# Computed variants of an antibody Fv against a PadR family regulator

The target is a PadR family transcriptional regulator from Bacillota, a member of a family of bacterial DNA-binding proteins. The binder is an antibody Fv, made of a VH and a VL chain. Every structure here is modelled, and every shift in binding is a computed prediction that no experiment has confirmed.

Target: MAKSSPYESGELTESIFLILLVLTRPTYGYRIMQQLKDMIDDVIVGPATMYTTLKKMKDAGWISEVSEDEGRILYEITQKGQKILLLDYQKKKNVMGLAKAFLEEEQ

Starting design: VH: QVQLVQSGAEVKKPGSSVKVSCKASGGSFSTSAFSWVRQAPGQGLEWMGGIWVIFGRTNYAQKFQGRVTITADESTSTAYMELSSLRSEDTAVYYCARFDYGNDLRLRDVWGQGTTVTVSS VL: QSVLTQPPSVSEAPRQRVTISCSGSSSNIGADDVNWYQQLPGKAPKLLIYYDDQRPSGVSDRFSGSKSGTSASLAISGLQSEDEADYYCAAWDTSLSALVFGGGTQLTVL

Computed backbone of the complex, before any changes:
């Protein structure tokens, strides 16, 4: 599978996008769900799904384990992850721009 | 019509510092990545470091760690590179380069005109 | 002594095809994407290829990039006199936590 192209699948799920946003700052894995709840009054993923998702993101090279302290793993977005996040941000921005044209200027 | 305009040429003494500015116009400053690349006379390109403005995250080449500071000022849309403890080997053209995504989801680059820094004793 | 190794020069006739190689390691080309830059005489560099094989808007499809393992290649087809320039590969190196450039390749169109 080609792993270096940022144009592979547009399937950056909303949960992955939001987890990458949290991990733009070093964050312990156990704190990520709470930070998401603080930002978005809703639960996006459960605890088991969260850690499975973190493993997939790490294996893809989007995040790294930057330290471990008493069994707590500190995660942070990588350079590759930052590129992917900003590309998907631009994609979302384009879609919202289109939506604005229809929904706010329909008259 | 994105442009980067760098500050003018400088002549410096060994041991002093230089701060080069890179003023951006057009496009979204906050989601841009800026790189500083230098080129000594007759030599290739050398990456010094960069900043992802929105993340406030800087990276520096190890060779320059401790001598280089890269910053960005959103209110003036200006990126800066400061190099201290100058030596004759730092004589070069210093470029800033900006990278962001366009509406076509393709990466775009814009480069400043370059700033010549001459370090002479 | 560049981290990425490029031939110092290549040449080829007009309208022909040339390739420029870039050899790295598992910590750079093998771990992250490759960019290619063109530098015309007296000018700033310009991005030709990013993410191994993608072109920015406005870059001719005569330029193409590829990667295999720890090596990358830039191909230029339909050579024109305007293609005479220095060409640099670059990749993020995870061991150095830095962007590394090749030493550059001077292209001459004969």
């Amino acid at each position: 599978m080609a792993k270096s192209s940022p144009y592979e699948s547009g399937e950056l799920t909303e949960s992955i996008f939001l987890i990458l946003l949290v991990l733009t700052r070093p964050t312990y894995g156990y704190r990520i769900m709470q930070q998401l709840k603080d930002m978005i009054d809703d639960v996006i993923v459960g605890p088991a799904t969260m850690y499975t998702t973190l493993k997939k993101m790490k294996d893809a090279g989007w995040i790294s384990e930057v330290s471990e302290d008493e069994g707590r793993i500190l995660y942070e977005i990588t350079q590759k992850g930052q590129k992917i996040l900003l590309l998907d941000y631009q994609k979302k921005k384009n879609v919202m721009g289109l939506a604005k044209a229809f929904l706010e200027e329909e008259q | 019509q994105v442009q980067l305009v760098q500050s003018g040429a400088e002549v410096k003494k060994p041991g002093s510092s230089v701060k080069v500015s890179c003023k951006a116009s057009g496009g979204s400053f906050s989601t841009s990545a800026f790189s500083w690349v230098r080129q000594a006379p007759g030599q290739g390109l050398e990456w010094m470091g960069g900043i992802w403005v929105i993340f406030g995250r800087t990276n520096y080449a190890q060779k320059f760690q401790g001598r280089v500071t890269i910053t960005a000022d959103e209110s003036t849309s200006t990126a800066y590179m400061e190099l201290s403890s100058l030596r004759s080997e730092d004589t070069a053209v210093y470029y800033c380069a900006r990278f962001d995504y366009g509406n076509d989801l393709r990466l775009r680059d814009v480069w400043g005109q370059g700033t010549t820094v001459t370090v002479s004793s | 002594q560049s981290v990425l190794t490029q031939p110092p020069s290549v040449s080829e006739a007009p309208r022909q095809r040339v390739t420029i190689s870039c050899s790295g390691s598992s910590s750079n080309i093998g771990a992250d994407d490759v960019n290619w830059y063109q530098q015309l005489p007296g000018k700033a560099p310009k991005l030709l290829i990013y993410y191994d094989d993608q072109r920015p808007s406005g870059v001719s499809d005569r330029f193409s990039g590829s990667k295999s393992g720890t090596s990358a290649s830039l191909a230029i087809s339909g050579l024109q006199s305007e293609d005479e320039a220095d060409y640099y590969c670059a990749a993020w190196d995870t061991s150095l936590s830095a962007l590394v450039f090749g030493g550059g390749t001077q292209l001459t169109v004969l």

Residues are numbered sequentially along each chain as shown, not by an antibody numbering scheme.

In the starting model, the VH sits mainly on helical target residues between Q79 and N94, with T24 and E76 at one edge. In CDR-H2, F55 lies against target T24, Q82, L85 and L86, W52 covers Q82, K83 and L86 and hydrogen-bonds to Q79, and R57 forms a salt bridge with E76. In CDR-H3, Y101 and L105 cover the leucines L86 and L87, while N103 hydrogen-bonds to Q90 and N94. T31 in CDR-H1 touches Y89. The VL contributes two acids in CDR-L1, D32 and D33, which both pair with target K83, and W92, which rests on Q79. The site is thus a mix of greasy leucines, polar glutamines and basic lysines.

## VH R57->T

The CDR-H2 mutation R57->T brings a predicted loss, and the starting design remains the working design. Arginine spans several target groups: a salt bridge with E76, a hydrogen bond to the backbone of T24, and contact with Q82. Threonine keeps only a touch on T24 and a hydrogen bond to Q82. The likely reason is charge, since threonine cannot pair with the acidic E76. A new contact between VH I54 and target Y89 does not make up the difference.

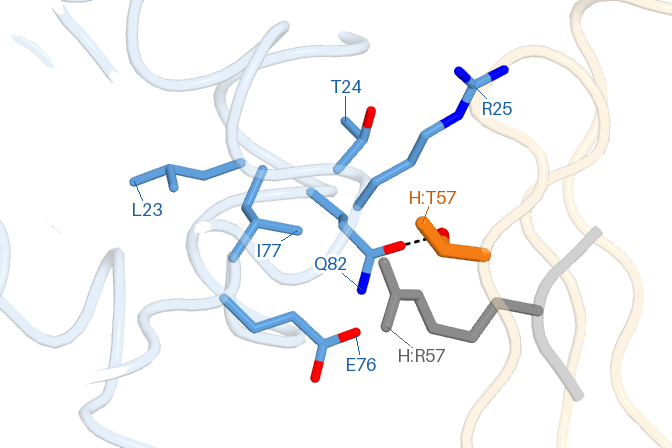
Close-up of VH R57->T with target residues T24, E76 and Q82; the old side chain is gray, the new one orange and the target blue. These views use one predicted model apiece and draw its polar contacts as dashes; a bond that most other predictions lack is treated as absent in the text.

## VH N59->M + VL D33->Y

The paired mutations N59->M in CDR-H2 and D33->Y in CDR-L1 are predicted to bind much worse, so neither is kept. Before the change, N59 hydrogen-bonds to target Q79 and D33 forms a salt bridge with K83. The model offers no reliable placement for the variant. Methionine lacks the polar amide and tyrosine lacks the negative charge, which probably both matter, but the pair does not show which mutation does the damage.

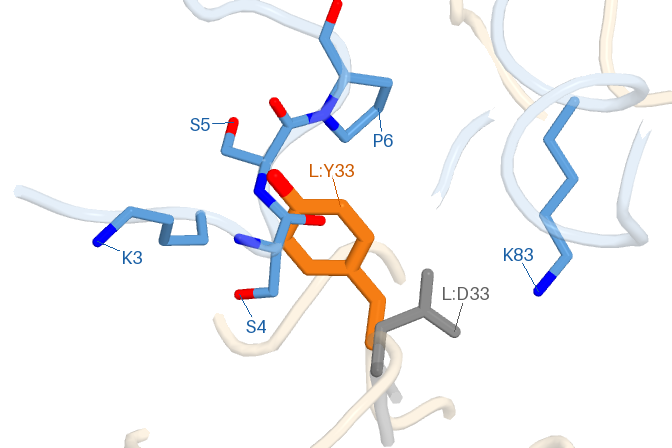
Close-up of VL D33->Y near target P6 and K83, with the variant laid onto the earlier design's pose.

## VH F55->Q

With F55->Q in CDR-H2, the modelled interface deteriorates sharply, and the working design is unchanged. F55 rests on target T24, Q82, L85 and L86, and the variant has no dependable pose in which to replace those contacts. Polar glutamine is probably a poor substitute for an aromatic ring beside two leucines. As a single mutation, this result can be assigned to position 55 itself.

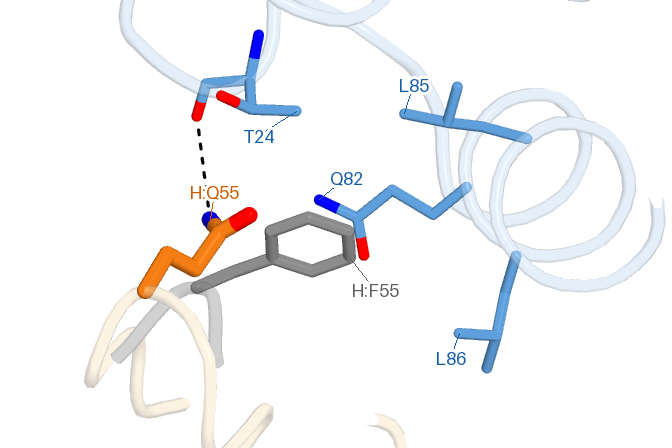
Close-up of VH F55->Q with target residues T24, Q82, L85 and L86.

## VH N103->H + L107->W

The CDR-H3 pair N103->H + L107->W gives a predicted gain and becomes the working design. At 103, the backbone hydrogen bond to target N94 persists; the asparagine's bond to Q90 gives way to a histidine side-chain bond to N94. At 107, leucine has no steady partner, whereas tryptophan lies against K83, and nearby VH F99 now touches K83 too. The larger aromatic surface of tryptophan may help, though the two mutations are not separated.

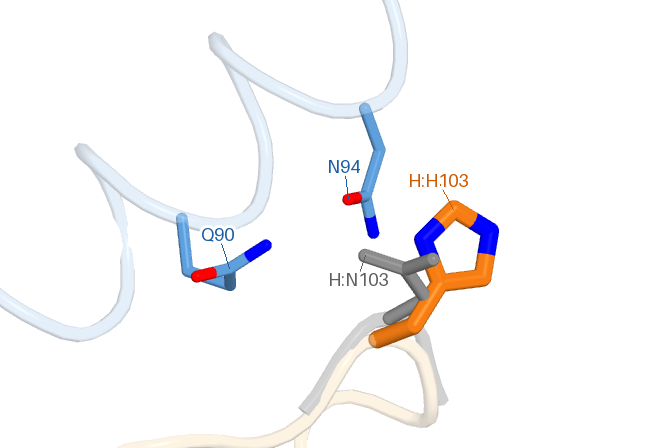
Close-up of VH N103->H with target residues Q90 and N94.

## VH Y101->E + H103->D

Combining Y101->E with H103->D produces a large predicted loss, and both are dropped. In the working design, Y101 covers target K83, L86, L87 and Q90 and hydrogen-bonds to the backbone of K83, while H103 is bonded to N94. The variant cannot be placed with confidence. Swapping an aromatic ring for a charged carboxylate beside leucines is a plausible cause, but the share owed to H103->D is unknown.

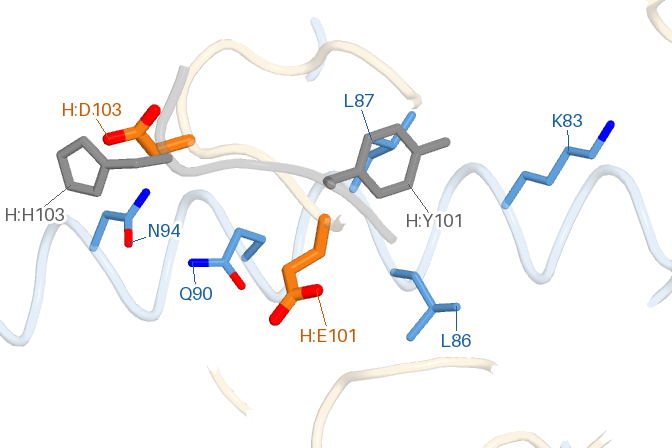
Close-up of VH Y101->E and H103->D with target residues K83, L86, L87, Q90 and N94.

## VH H103->Q

The single mutation H103->Q leaves predicted binding about level, and the working design keeps its histidine. Glutamine loses the side-chain hydrogen bond to target N94 but retains the one made by the binder's backbone. That side-chain bond therefore seems to add little to the prediction.

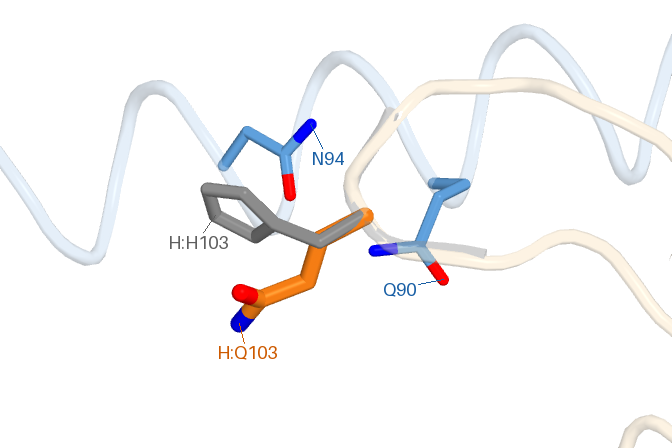
Close-up of VH H103->Q with target residues Q90 and N94.

## VH T31->K + L105->V

The variant T31->K + L105->V is predicted to bind far worse, and the working design stands. T31 in CDR-H1 touches target Y89, and L105 in CDR-H3 covers L87, Q90 and K91. No trustworthy pose survives. Valine is smaller than leucine and may fill less of the space by L87, while lysine brings a positive charge to a site already rich in lysines. Either could be responsible.

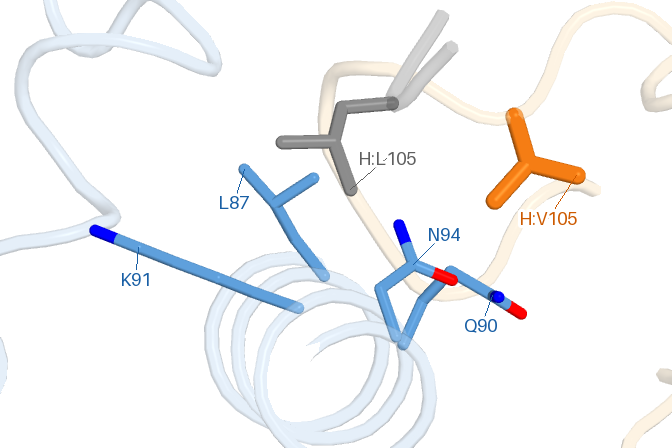
Close-up of VH L105->V near target L87, Q90, K91 and N94, with the variant laid onto the earlier design's pose.

## VH Y101->E + H103->F

For Y101->E + H103->F, the modelled interface again deteriorates severely, and neither mutation is adopted. The tyrosine's contacts with target K83, L86, L87 and Q90 and the histidine's bonds to N94 have no reliable replacement. The loss of the aromatic ring at 101 is a reasonable suspect, as glutamate is a poor match for leucines. Phenylalanine at 103 also gives up a polar side chain, so the blame cannot be divided.

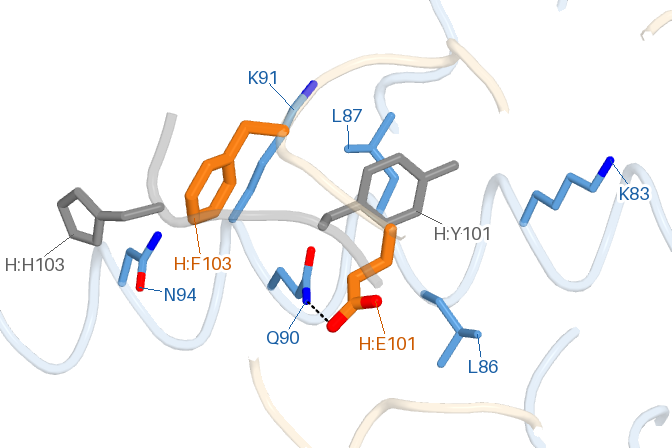
Close-up of VH Y101->E and H103->F with target residues K83, L86, L87, Q90, K91 and N94.

## VH H103->F + L105->D

H103->F + L105->D carries a large predicted loss, so the working design is retained. L105 gives a greasy contact to target L87 and also touches Q90 and K91, next to the H103 bonds to N94. The model does not settle on a pose for the variant. Aspartate could in principle attract K91, but its charge probably suits L87 badly. The effect of H103->F remains mixed in.

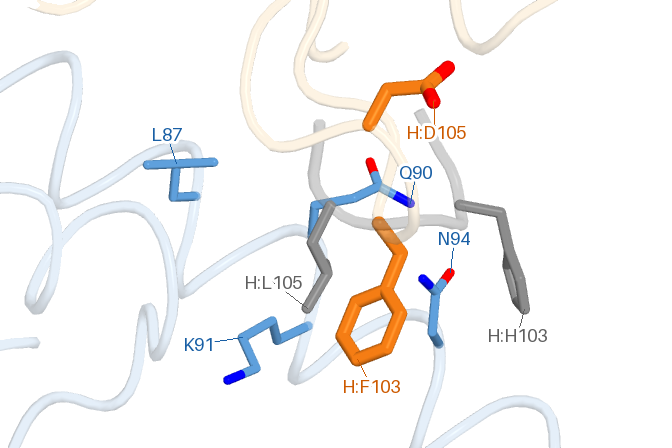
Close-up of VH H103->F and L105->D with target residues L87, Q90, K91 and N94.

## VH H103->N + L105->G

Mutating H103->N + L105->G gives a predicted loss, a plain rather than a drastic one, and the working design stays. Asparagine keeps the backbone hydrogen bond to target N94 but not the side-chain bond. Glycine, with no side chain to offer, leaves only a marginal contact with L87, and F99 comes away from K83. The missing leucine side chain is the likelier cause, though the pair does not prove it.

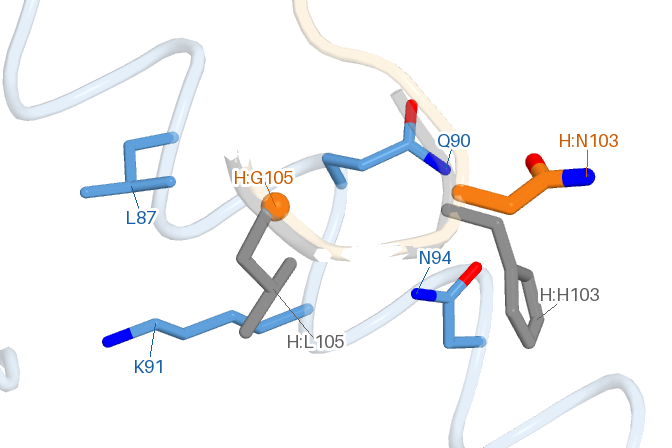
Close-up of VH L105->G and H103->N with target residues L87, Q90, K91 and N94.

## VH R106->P

R106->P in CDR-H3 is predicted to bind far worse, and it is not carried forward. R106 has no steady contact with the target, so lost contacts do not explain the result. Proline restricts the backbone, and it may disturb the loop that holds Y101, H103 and L105 in place.

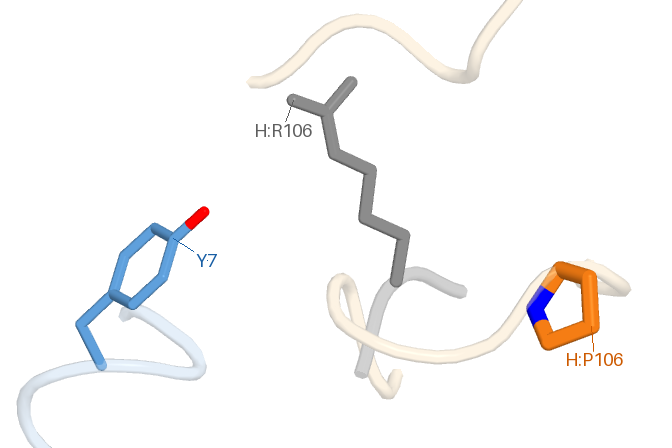
Close-up of VH R106->P near target Y7, with the variant laid onto the earlier design's pose.

## VH A33->Y + W52->N

The variant A33->Y + W52->N shows a large predicted loss, leaving the working design as it was. W52 hydrogen-bonds to target Q79 and covers Q79, Q82, K83 and L86; A33 in CDR-H1 has no steady target contact. No credible pose emerges. Asparagine lacks the broad aromatic surface of tryptophan, a probable handicap, but the bulkier tyrosine at 33 could also disrupt the fit.

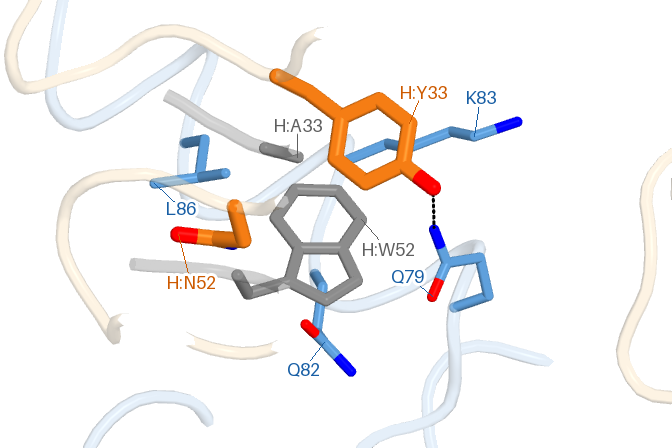
Close-up of VH W52->N and A33->Y with target residues Q79, Q82, K83 and L86.

## VH Y101->E + VL Q54->S

Pairing VH Y101->E with VL Q54->S yields another large predicted loss, and both are set aside. Y101 holds target K83, L86, L87 and Q90, whereas Q54 in CDR-L2 has no steady contact. The variant's placement is unreliable. Since Q54 appears to do little at the interface, the loss of the tyrosine ring is the stronger suspect, without being isolated.

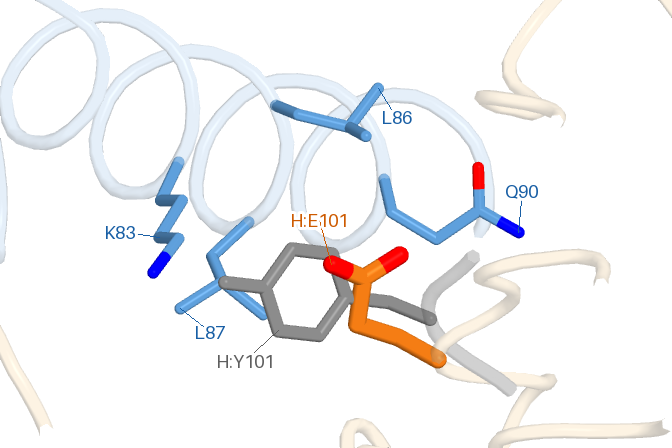
Close-up of VH Y101->E with target residues K83, L86, L87 and Q90.

## VH T31->N

The single mutation T31->N in CDR-H1 improves the modelled interface and is carried into the working design. Asparagine touches target Y89, just as threonine does. Elsewhere, I54 gains contact with L86 and Y89 and R57 regains its hydrogen bond to the backbone of T24, while W52 leaves L86 and N59 loses its bond to Q79. These mixed shifts do not clearly explain the gain.

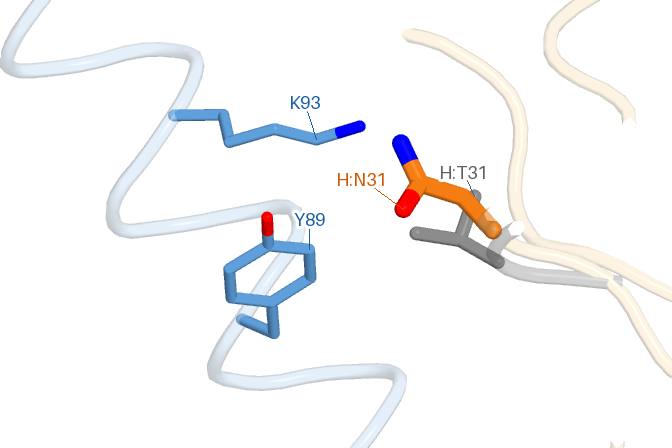
Close-up of VH T31->N with target residues Y89 and K93.

## VH N31->R + I54->N

N31->R + I54->N is predicted to bind far worse, so N31 and I54 both remain. N31 touches target Y89, and I54 in CDR-H2 lies against L86 and Y89. The variant has no dependable pose. Polar asparagine is probably less suited than isoleucine to this greasy patch, while arginine adds positive charge near lysines; the two effects cannot be told apart.

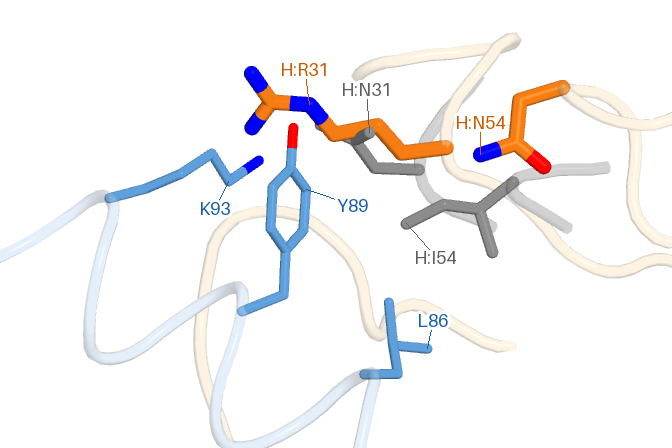
Close-up of VH N31->R and I54->N near target L86, Y89 and K93, with the variant laid onto the earlier design's pose.

## VH W52->F

W52->F leaves predicted binding essentially unchanged, and the working design keeps tryptophan. Phenylalanine loses the hydrogen bond to target Q79 but still covers Q79, Q82 and K83 and reaches L86, as I54 withdraws from L86. An aromatic ring appears to be what this position needs most.

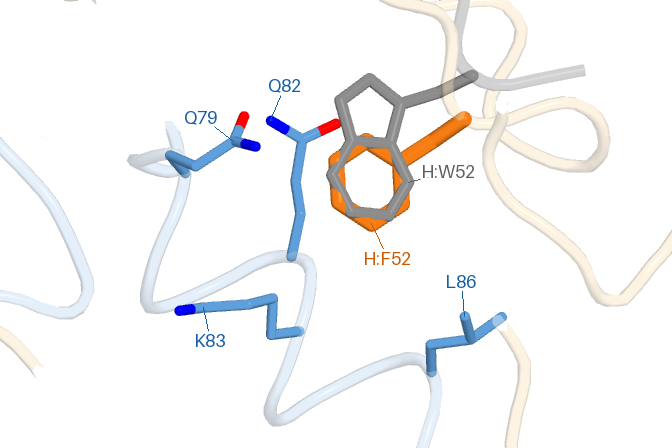
Close-up of VH W52->F with target residues Q79, Q82, K83 and L86.

## VH D100->T + L105->I

The CDR-H3 pair D100->T + L105->I brings a large predicted loss, and neither mutation is kept. D100 only grazes target L86, while L105 covers L87, Q90 and K91. The model finds no secure pose. Isoleucine is as greasy as leucine but differently branched, so shape may matter here, although the loss of the acid at 100 is not ruled out.

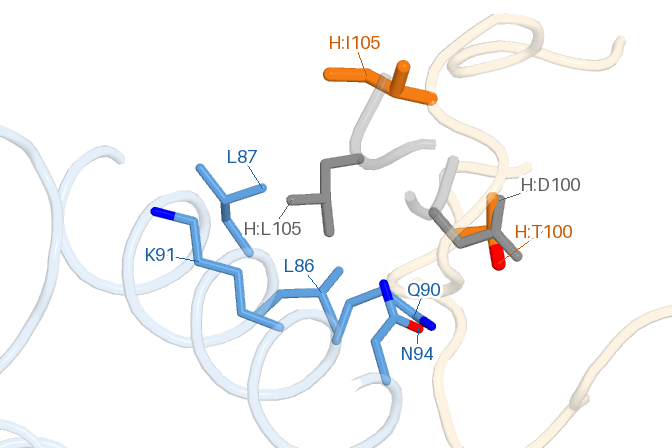
Close-up of VH L105->I and D100->T near target L86, L87, Q90, K91 and N94, with the variant laid onto the earlier design's pose.

## The final design

The best design overall is the starting Fv with three VH mutations: T31->N, N103->H and L107->W. It is predicted to bind far better than the starting design, and its modelled interface carries moderate confidence.

Final design: VH: QVQLVQSGAEVKKPGSSVKVSCKASGGSFSNSAFSWVRQAPGQGLEWMGGIWVIFGRTNYAQKFQGRVTITADESTSTAYMELSSLRSEDTAVYYCARFDYGHDLRWRDVWGQGTTVTVSS VL: QSVLTQPPSVSEAPRQRVTISCSGSSSNIGADDVNWYQQLPGKAPKLLIYYDDQRPSGVSDRFSGSKSGTSASLAISGLQSEDEADYYCAAWDTSLSALVFGGGTQLTVL

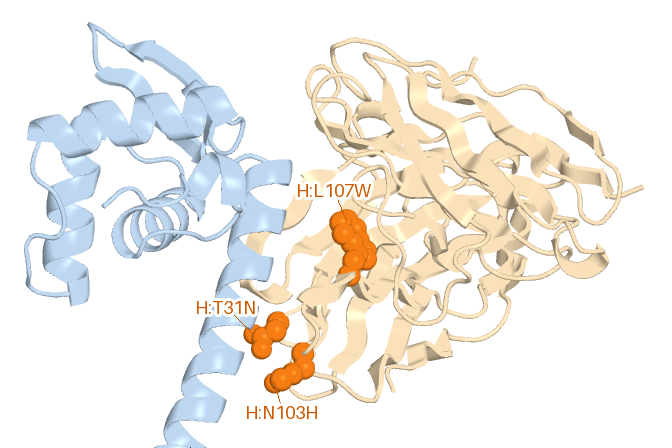
The whole final complex, with the target pale blue, the binder pale orange, and the side chains that differ from the start, at VH 31, 103 and 107, as orange spheres.

## What this target wants from a binder

The predictions favor a VH that sets greasy and aromatic side chains against target L85, L86 and L87, with polar and charged groups around them. The clearest single-mutation evidence is at F55, where glutamine is heavily penalized, and at R57, where losing the positive charge opposite E76 costs binding. Position 52 favors an aromatic ring: phenylalanine matches tryptophan, while asparagine fails alongside A33->Y.

In CDR-H3, Y101 is best kept, since glutamate there fails with three different partners. Leucine is favored at 105; valine, isoleucine, aspartate and glycine all lose, though always in pairs. Position 103 is more tolerant, as histidine and glutamine come out level, but aspartate and phenylalanine appear only in failing pairs. Tryptophan at 107 is promising, with its credit shared with N103->H. Proline at 106 is best avoided.

At position 31, the small polar asparagine is favored over threonine, while lysine and arginine appear only in failing pairs. I54 probably should stay greasy. On the VL, acids at 32 and 33 suit target K83, and replacing D33 is risky, though that rests on one paired variant.